# A nanobody against an Ogr/Delta-type zinc finger protein

The surface covered by this nanobody combined a helical stretch rich in aromatic side chains, neighbouring strands and an acidic loop. It belonged to a zinc finger Ogr/Delta-type domain-containing protein from the Bacteroidota/Chlorobiota group.

Target sequence: MEKLKCKYCGAILDTVLLPPENDWGVEYLMVCMNNECSYYVKGWDWMLEKYNVKASYRYKVNTFHGDDGPLSIRSPLDYTGWVVKKFNEKEGG

Starting nanobody: QVQLQESGGGLVQPGGSLRLSCAASGRISSSQFVSWFRQAPGKEREFVAVALDGGRLVFYADSVQGRFTVSRDDAKNTVYLQMNSLKPEDTAVYYCAIVRIKDPHDDEDYWGQGTQVTVSA

A model of the two together, with the target as the first chain:
Amino acid sequence: MEKLKCKYCGAILDTVLLPPENDWGVEYLMVCMNNECSYYVKGWDWMLEKYNVKASYRYKVNTFHGDDGPLSIRSPLDYTGWVVKKFNEKEGG
Amino acid sequence: QVQLQESGGGLVQPGGSLRLSCAASGRISSSQFVSWFRQAPGKEREFVAVALDGGRLVFYADSVQGRFTVSRDDAKNTVYLQMNSLKPEDTAVYYCAIVRIKDPHDDEDYWGQGTQVTVSA
Repeated sequence: MEKLKCKYCGAILDTVLLPPENDWGVEYLMVCMNNECSYYVKGWDWMLEKYNVKASYRYKVNTFHGDDGPLSIRSPLDYTGWVVKKFNEKEGG
Repeated sequence: QVQLQESGGGLVQPGGSLRLSCAASGRISSSQFVSWFRQAPGKEREFVAVALDGGRLVFYADSVQGRFTVSRDDAKNTVYLQMNSLKPEDTAVYYCAIVRIKDPHDDEDYWGQGTQVTVSA
């Protein structure tokens, strides 16, 4: 099975479930949750320098619409509770 | 290439309100942040607000927090800046901008031509 990877760091994207009232109109996004990803890491300084705000973003793919880009966050913990966890990692491989 | 056109500026008395519009020539994607900046004569361009993720998360400059509100109409590819309780210090040319985040070190900015807001008795 071919998994989606972050184009900036190569990490396998996680499935992040979205709240039912979300503005994207989809059930989930594929998100790079790697805290060492350059997109995420540099985003903190970039947001501060450009807008003087404490925020960043993670790389995301919207597989329903076929687009990708930033998923904005205020904290490294944003969306962590919505990540779908695999029950058993022994399959595949 | 997306083109931006601001409108809705004008002359208003202190305490008044205006709603600025930023019409985009095409769809604003989830990979783009939409922002408002302003520039008063003799001053550097100043951040006003930025809408992230289609408006789901919005940040404001301290000087406008609580008085200005960003909204958007995706069907019209338009972003709005509702400005309430206007003060003479808000007098400026207001610009909307779209930025695409490819890499924080290598972003692309697109700016409108600006709309004049003048707050004067």

All structures and binding outcomes here were predicted by computer, not measured. Residues are numbered sequentially along each chain, without an antibody numbering scheme.

At the start, all three binding loops (CDRs) met the target. The binder's Phe33 in CDR1 and Ile101 in CDR3 shared target Trp46, Tyr57 and Pro70, while CDR2 reached target Trp24 and Ser72. Two binder framework residues, Phe37 and Phe47, lay against target Tyr51. Each round edited the incumbent, the best design so far, and was judged against it.

## CDR1 and CDR2 around target Tyr51 and Ser72

Round 1 scored the S35R variant; the predicted verdict was strongly detrimental. The binder's Ser35, in CDR1, had only grazed target Tyr51, and with arginine there the complex could not be modelled reliably. A long, charged side chain probably had no room where other binder residues already surrounded that ring.

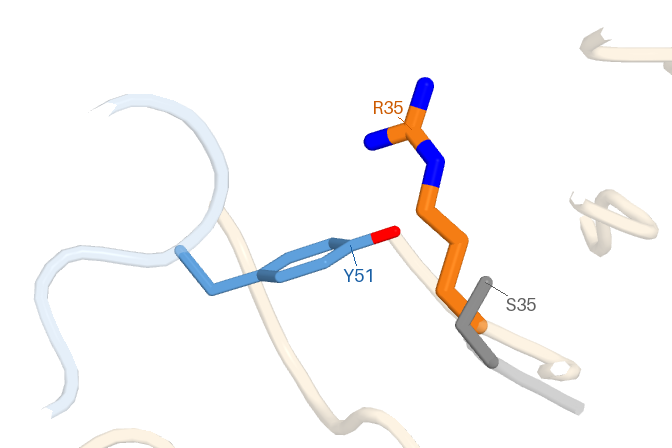
Close-up of S35R beside target Tyr51, with the old side chain gray, the new one orange and the target residue blue. Only one of the repeated predictions is pictured each time, with dashes for its possible hydrogen bonds; only those that persist from model to model count as bonds in the text.

In round 2, our calculations indicated that D53N favored complex formation. In CDR2, Asn53 kept the packing on target Trp24 and Ser72 and the hydrogen bond to the Ser72 backbone, lost the bond to its side chain, and reached Leu71. Binder Arg56 traded a hydrogen bond to target Tyr79 for a salt bridge with Asp23. Removing a nearby negative charge may have freed the arginine to face the acidic loop. This variant became the incumbent.

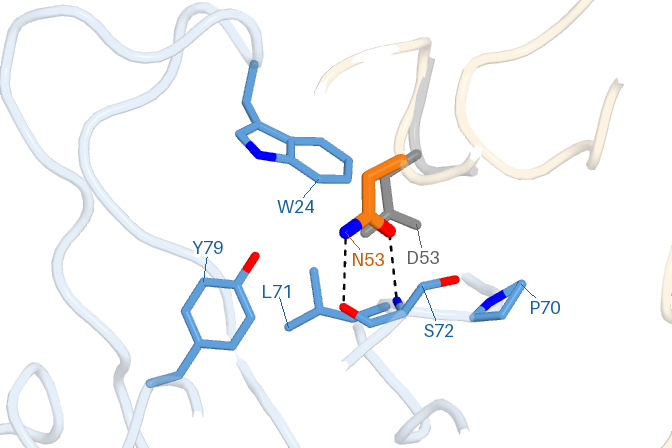
D53N with target Trp24, Leu71, Ser72 and Tyr79.

In silico, round 3's S35M was expected to lower affinity sharply. Methionine packed against target Tyr51 more fully than serine had, but the binder shifted: its Phe33 left target Trp46 and Tyr51, and its Ser31 lost a hydrogen bond to target Lys60. Even uncharged bulk at this position seemed to displace more valuable contacts.

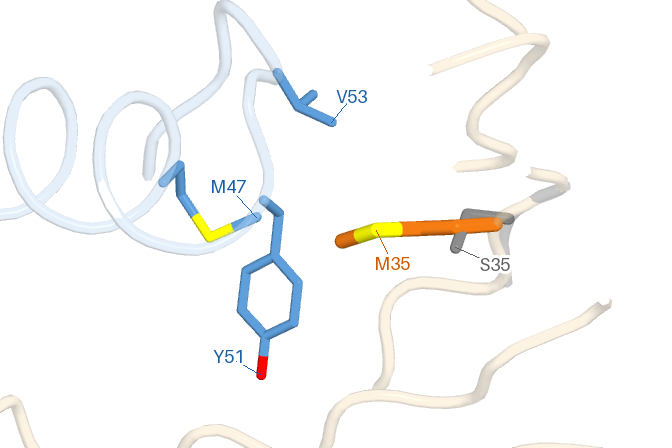
S35M near target Met47, Tyr51 and Val53, with the old binder laid onto the new pose.

Round 4 scored S35W, F59I and H105D together; the predicted verdict was severely detrimental. Previously, CDR2's Phe59 had covered target Val53, Ala55 and Arg74, and CDR3's His105 had hydrogen-bonded to target Lys42. No dependable arrangement emerged afterwards. Tryptophan fitted the pattern of crowding at binder position 35, although the three effects could not be separated.

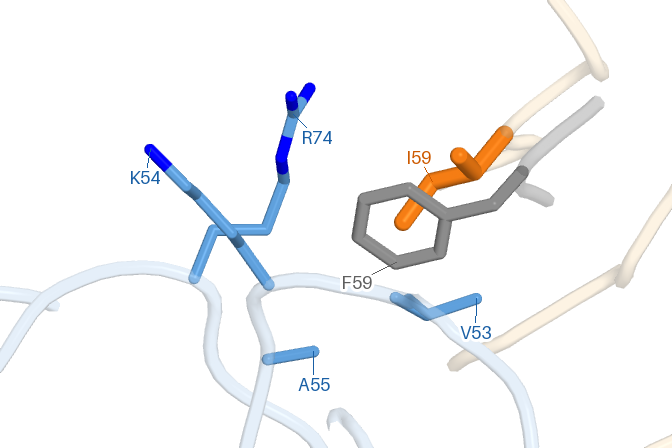
F59I with target Val53, Lys54, Ala55 and Arg74.

Our calculations for round 5 indicated that V50R with L52V strongly disfavored complex formation. In CDR2, Val50 had rested on target Tyr51, and Leu52 on target Met47 and Ser72. The variant could not be placed on the target with confidence. Burying a charge, shortening a hydrophobic side chain, or both could have been responsible.

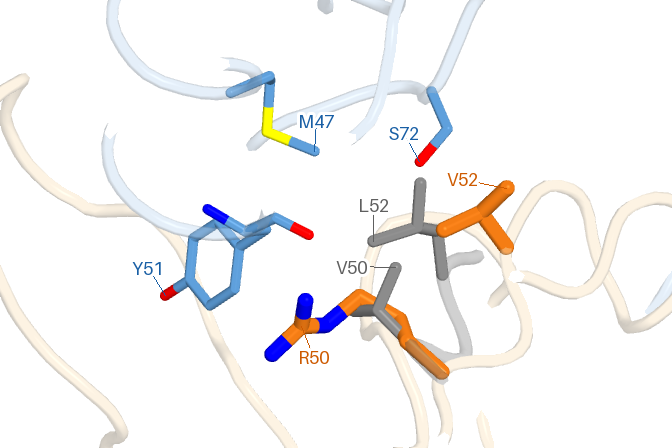
V50R and L52V with target Met47, Tyr51 and Ser72.

## The edges near target Lys42 and Arg74

In silico, H105G in round 6 was expected to leave affinity about the same. Binder His105 had packed against and hydrogen-bonded to target Lys42, whereas glycine merely brushed target Trp46. The lysine contact apparently contributed little, as often happens when water can satisfy the same polar groups. The incumbent stayed.

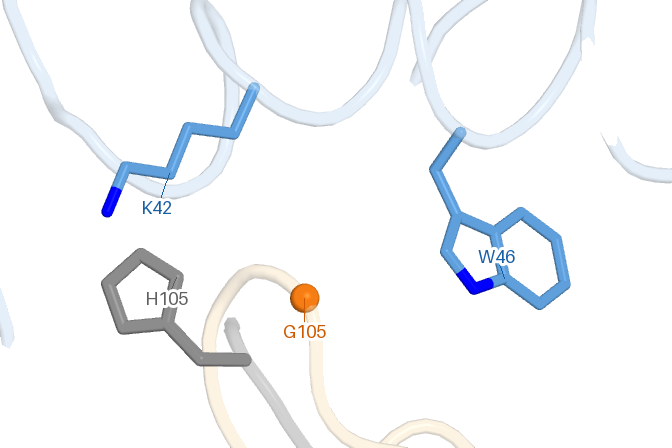
H105G with target Lys42 and Trp46.

Round 7 scored the F59Y variant; the predicted verdict was detrimental. The binder's new tyrosine still covered target Val53 and Ala55 but no longer lay against Arg74. Its hydroxyl gained no hydrogen bond to the target, so it may have been an uncompensated polar group on a nonpolar patch.

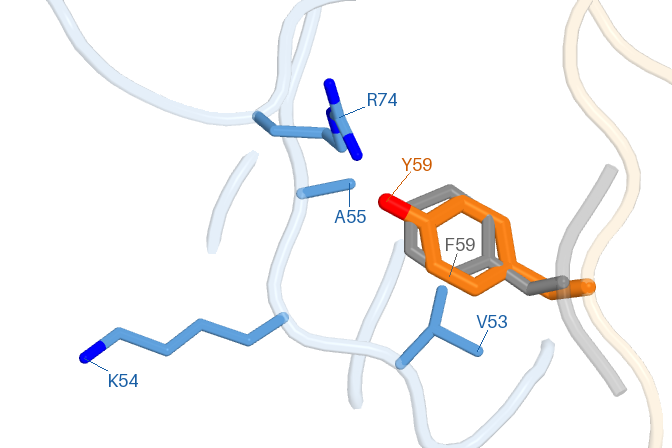
F59Y with target Val53, Lys54, Ala55 and Arg74.

In round 8, our calculations indicated that H105N was roughly neutral toward complex formation. Asparagine made no lasting contact with the target and was not kept. A second replacement had thus given up target Lys42 at no clear cost, suggesting that the binder's histidine was dispensable.

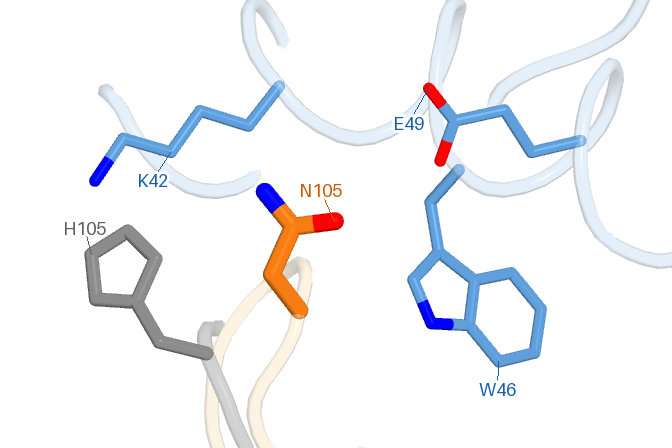
H105N with target Lys42, Trp46 and Glu49.

## The aromatic patch around target Trp46 and Tyr57

In silico, round 9's F33L was expected to weaken binding greatly. Binder Phe33 had spanned target Trp46, Met47, Tyr51, Tyr57 and Pro70; leucine reached only Trp46 and Tyr51. Binder Asp107 also lost its hydrogen bond to target Trp46. Hydrophobicity alone appeared insufficient, probably because a broad, flat ring was needed to bridge the helical and strand sides of this patch.

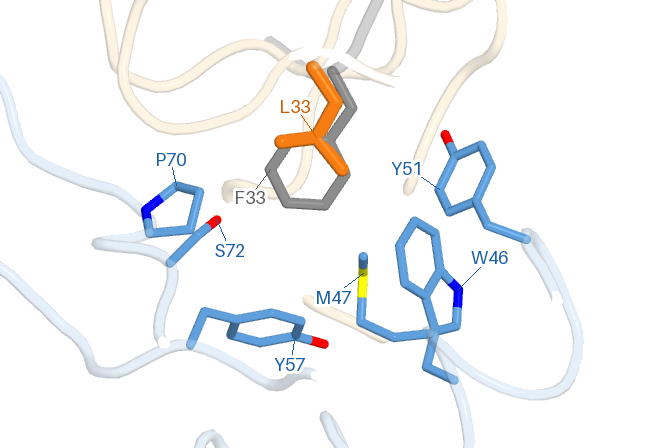
F33L with target Trp46, Met47, Tyr51, Tyr57 and Pro70.

Round 10 scored F33L with I101M and D107N; the predicted verdict was strongly detrimental. Binder Leu33 showed the same reduced reach. In CDR3, Met101 exchanged target Tyr39 for Pro70, while Asn107 gave up the hydrogen bond to target Trp46 and the salt bridge with Lys50. F33L had been enough for a large loss alone, and its companions did not rescue it.

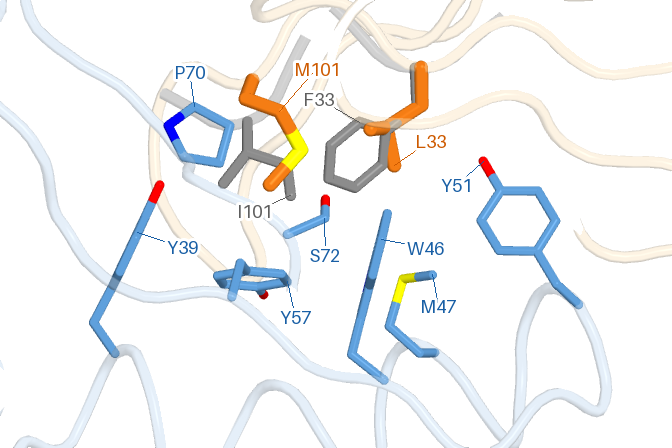
F33L and I101M with target Tyr39, Trp46, Tyr57 and Pro70.

## The target's acidic loop and the binder's CDR3

Our calculations for round 11 indicated that S30I with H105G favored complex formation. In CDR1, Ser30 had scarcely reached target Trp24, but isoleucine settled against both Asp23 and Trp24. Binder Gly105 made no steady contact. Elsewhere, binder Asp103 gained a hydrogen bond to target Tyr8, and binder Asp107 lost its salt bridge. Because H105G alone had been neutral on the same incumbent, the added nonpolar surface of Ile30 was the likelier cause. Both edits were carried forward.

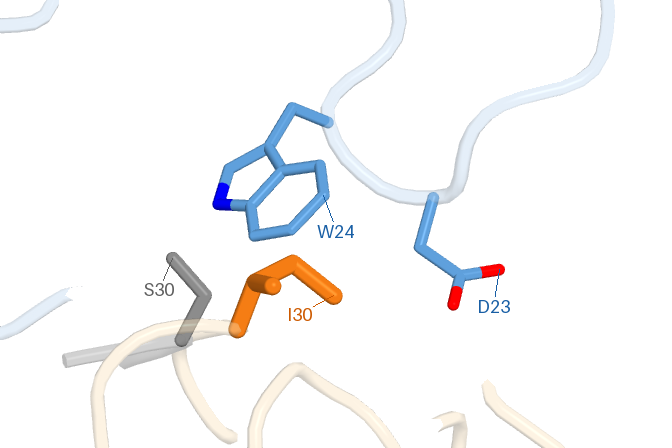
S30I with target Asp23 and Trp24.

In silico, round 12's R56K, I101L and D103E were expected to make little difference to affinity. Binder Lys56 stayed against target Asp23 but lacked arginine's salt bridge and its bond to the Glu21 backbone. Leu101 lost target Tyr39, and Glu103 only skimmed target Tyr8. Binder Phe33 and Asp107 regained target Tyr51 and Lys50, respectively, perhaps offsetting those losses. The incumbent was unchanged.

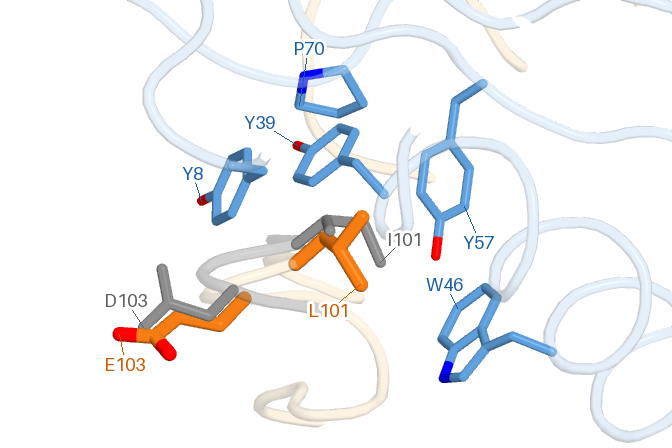
I101L and D103E with target Tyr8, Tyr39, Trp46 and Tyr57.

Round 13 scored V34A, D106T and D107S; the predicted verdict was beneficial. Position 34 in CDR1 had no stable target contact before or after. In CDR3, Thr106 came just within reach of target Trp46, and Ser107 lay against that ring without aspartate's hydrogen bond. Binder Phe33 picked up target Tyr51 and binder Phe37 target Lys50, while some contacts with target Tyr8 and Met47 lapsed. These exchanges did not clearly explain the gain or single out an edit. All three entered the incumbent.

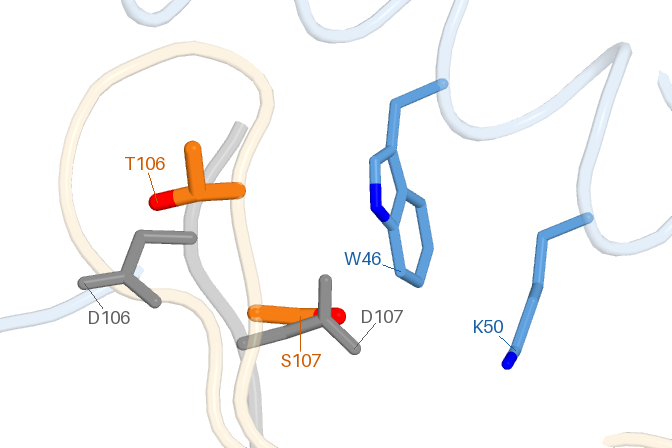
D106T and D107S with target Trp46 and Lys50.

## Between target Trp46 and Ser72

In round 14, our calculations indicated that F33Y with K102Q strongly disfavored complex formation. Binder Tyr33 formed a hydrogen bond to target Ser72 but lost Tyr57 and Pro70. Position 102 in CDR3 made only glancing contact with target Tyr8 and Tyr39 either way. The tyrosine was therefore the stronger suspect: accommodating its hydroxyl may have drawn the ring off its nonpolar partners.

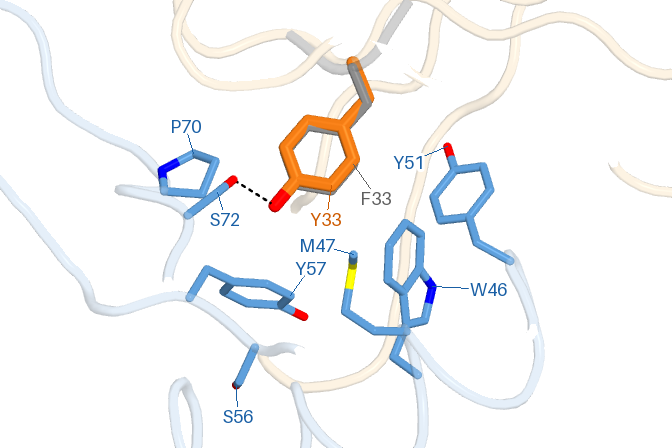
F33Y with target Trp46, Tyr57, Pro70 and Ser72.

In silico, N53D with S107G in round 15 was not expected to alter affinity appreciably. Binder Asp53 recovered its bond to the target's Ser72 side chain, and binder Arg56 abandoned its salt bridge for hydrogen bonds to target Ser72 and Tyr79. Gly107 retained little contact with target Trp46. The arginine's switch mirrored round 2, but asparagine's advantage seemed to depend on context, or was masked by the second edit. Neither edit was kept.

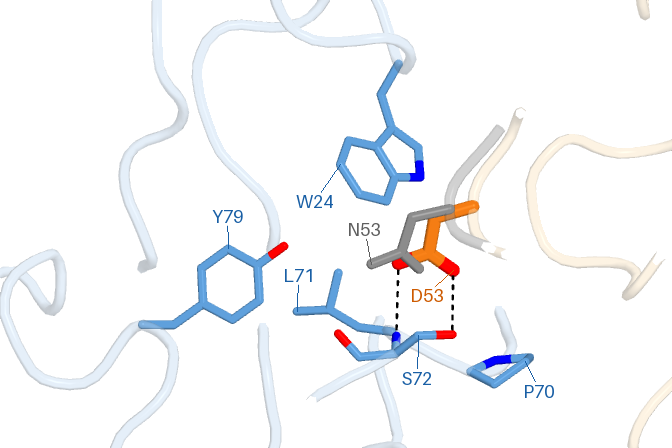
N53D with target Trp24, Leu71, Ser72 and Tyr79.

Round 16 scored K102L with S107G; the predicted verdict was inconsequential. Like lysine, binder Leu102 hardly met target Tyr8 and Tyr39. Gly107 loosened the contact with target Trp46, and binder Phe37 left target Lys50. Both edited positions appeared tolerant, and the incumbent stood.

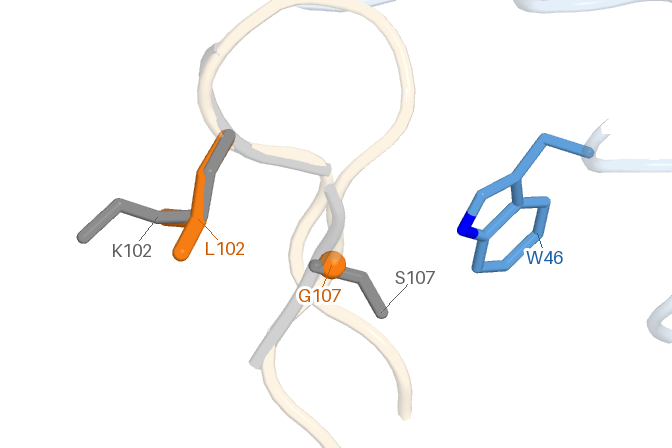
K102L and S107G with target Trp46.

Our calculations for round 17 indicated that F33Y, T106G and S107I together strongly disfavored complex formation. Binder Gly106 lost a faint contact with target Trp46, while Ile107 lay against it as serine had. Binder Tyr33 again bonded to target Ser72 and relinquished Tyr57 and Pro70. The same loss with different companions strengthened the case against tyrosine, although it was never tested alone.

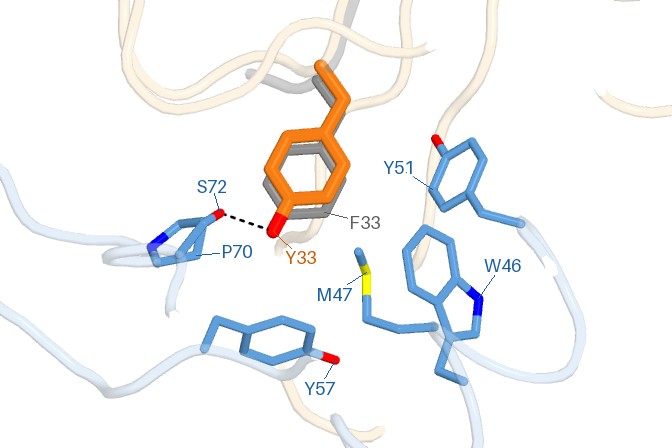
F33Y with target Met47, Tyr51, Tyr57, Pro70 and Ser72.

## The whole interface

The best design came from round 13 and carried S30I, V34A, D53N, H105G, D106T and D107S. Its predicted binding was far better than that of the starting nanobody, and its interface was modelled with confidence.

Final nanobody: QVQLQESGGGLVQPGGSLRLSCAASGRISISQFASWFRQAPGKEREFVAVALNGGRLVFYADSVQGRFTVSRDDAKNTVYLQMNSLKPEDTAVYYCAIVRIKDPGTSEDYWGQGTQVTVSA

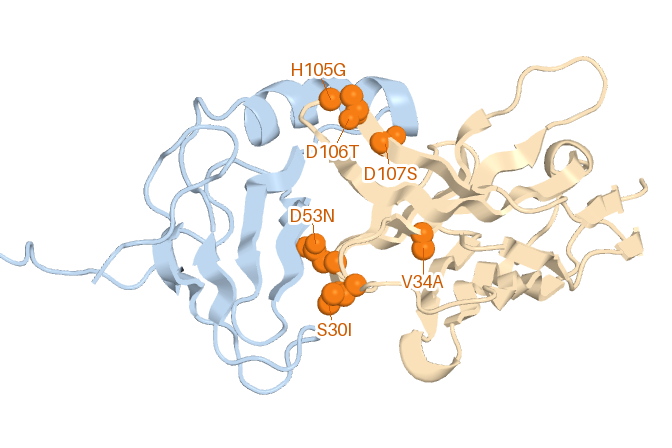
The final complex, with the target pale blue, the binder pale orange and side chains that differ from the start as orange spheres.

Above all, the predictions favored phenylalanine at binder position 33, spanning target Trp46, Met47, Tyr51, Tyr57 and Pro70, with an aliphatic residue such as Ile101 alongside. Around target Tyr51, they favored a small Ser35 amid the binder's nonpolar Phe37, Phe47 and Val50. Binder Phe59 suited target Val53 and Ala55, and a hydrophobic Ile30 appeared to suit target Trp24.

Polar contacts left more latitude. Either asparagine or aspartate at binder position 53 could bond to the target's Ser72 backbone, with asparagine preferred when compared alone. Binder Arg56 and Asp109 supplied salt bridges to target Asp23 and Lys50, while binder positions 102, 105 and 107 tolerated change.

The predictions argued against bulk at binder position 35, leucine and probably tyrosine at 33, tyrosine at 59, and the pairing of Arg50 with Val52. In these models, a new hydrogen bond was a poor exchange for broad packing across the target's aromatic patch.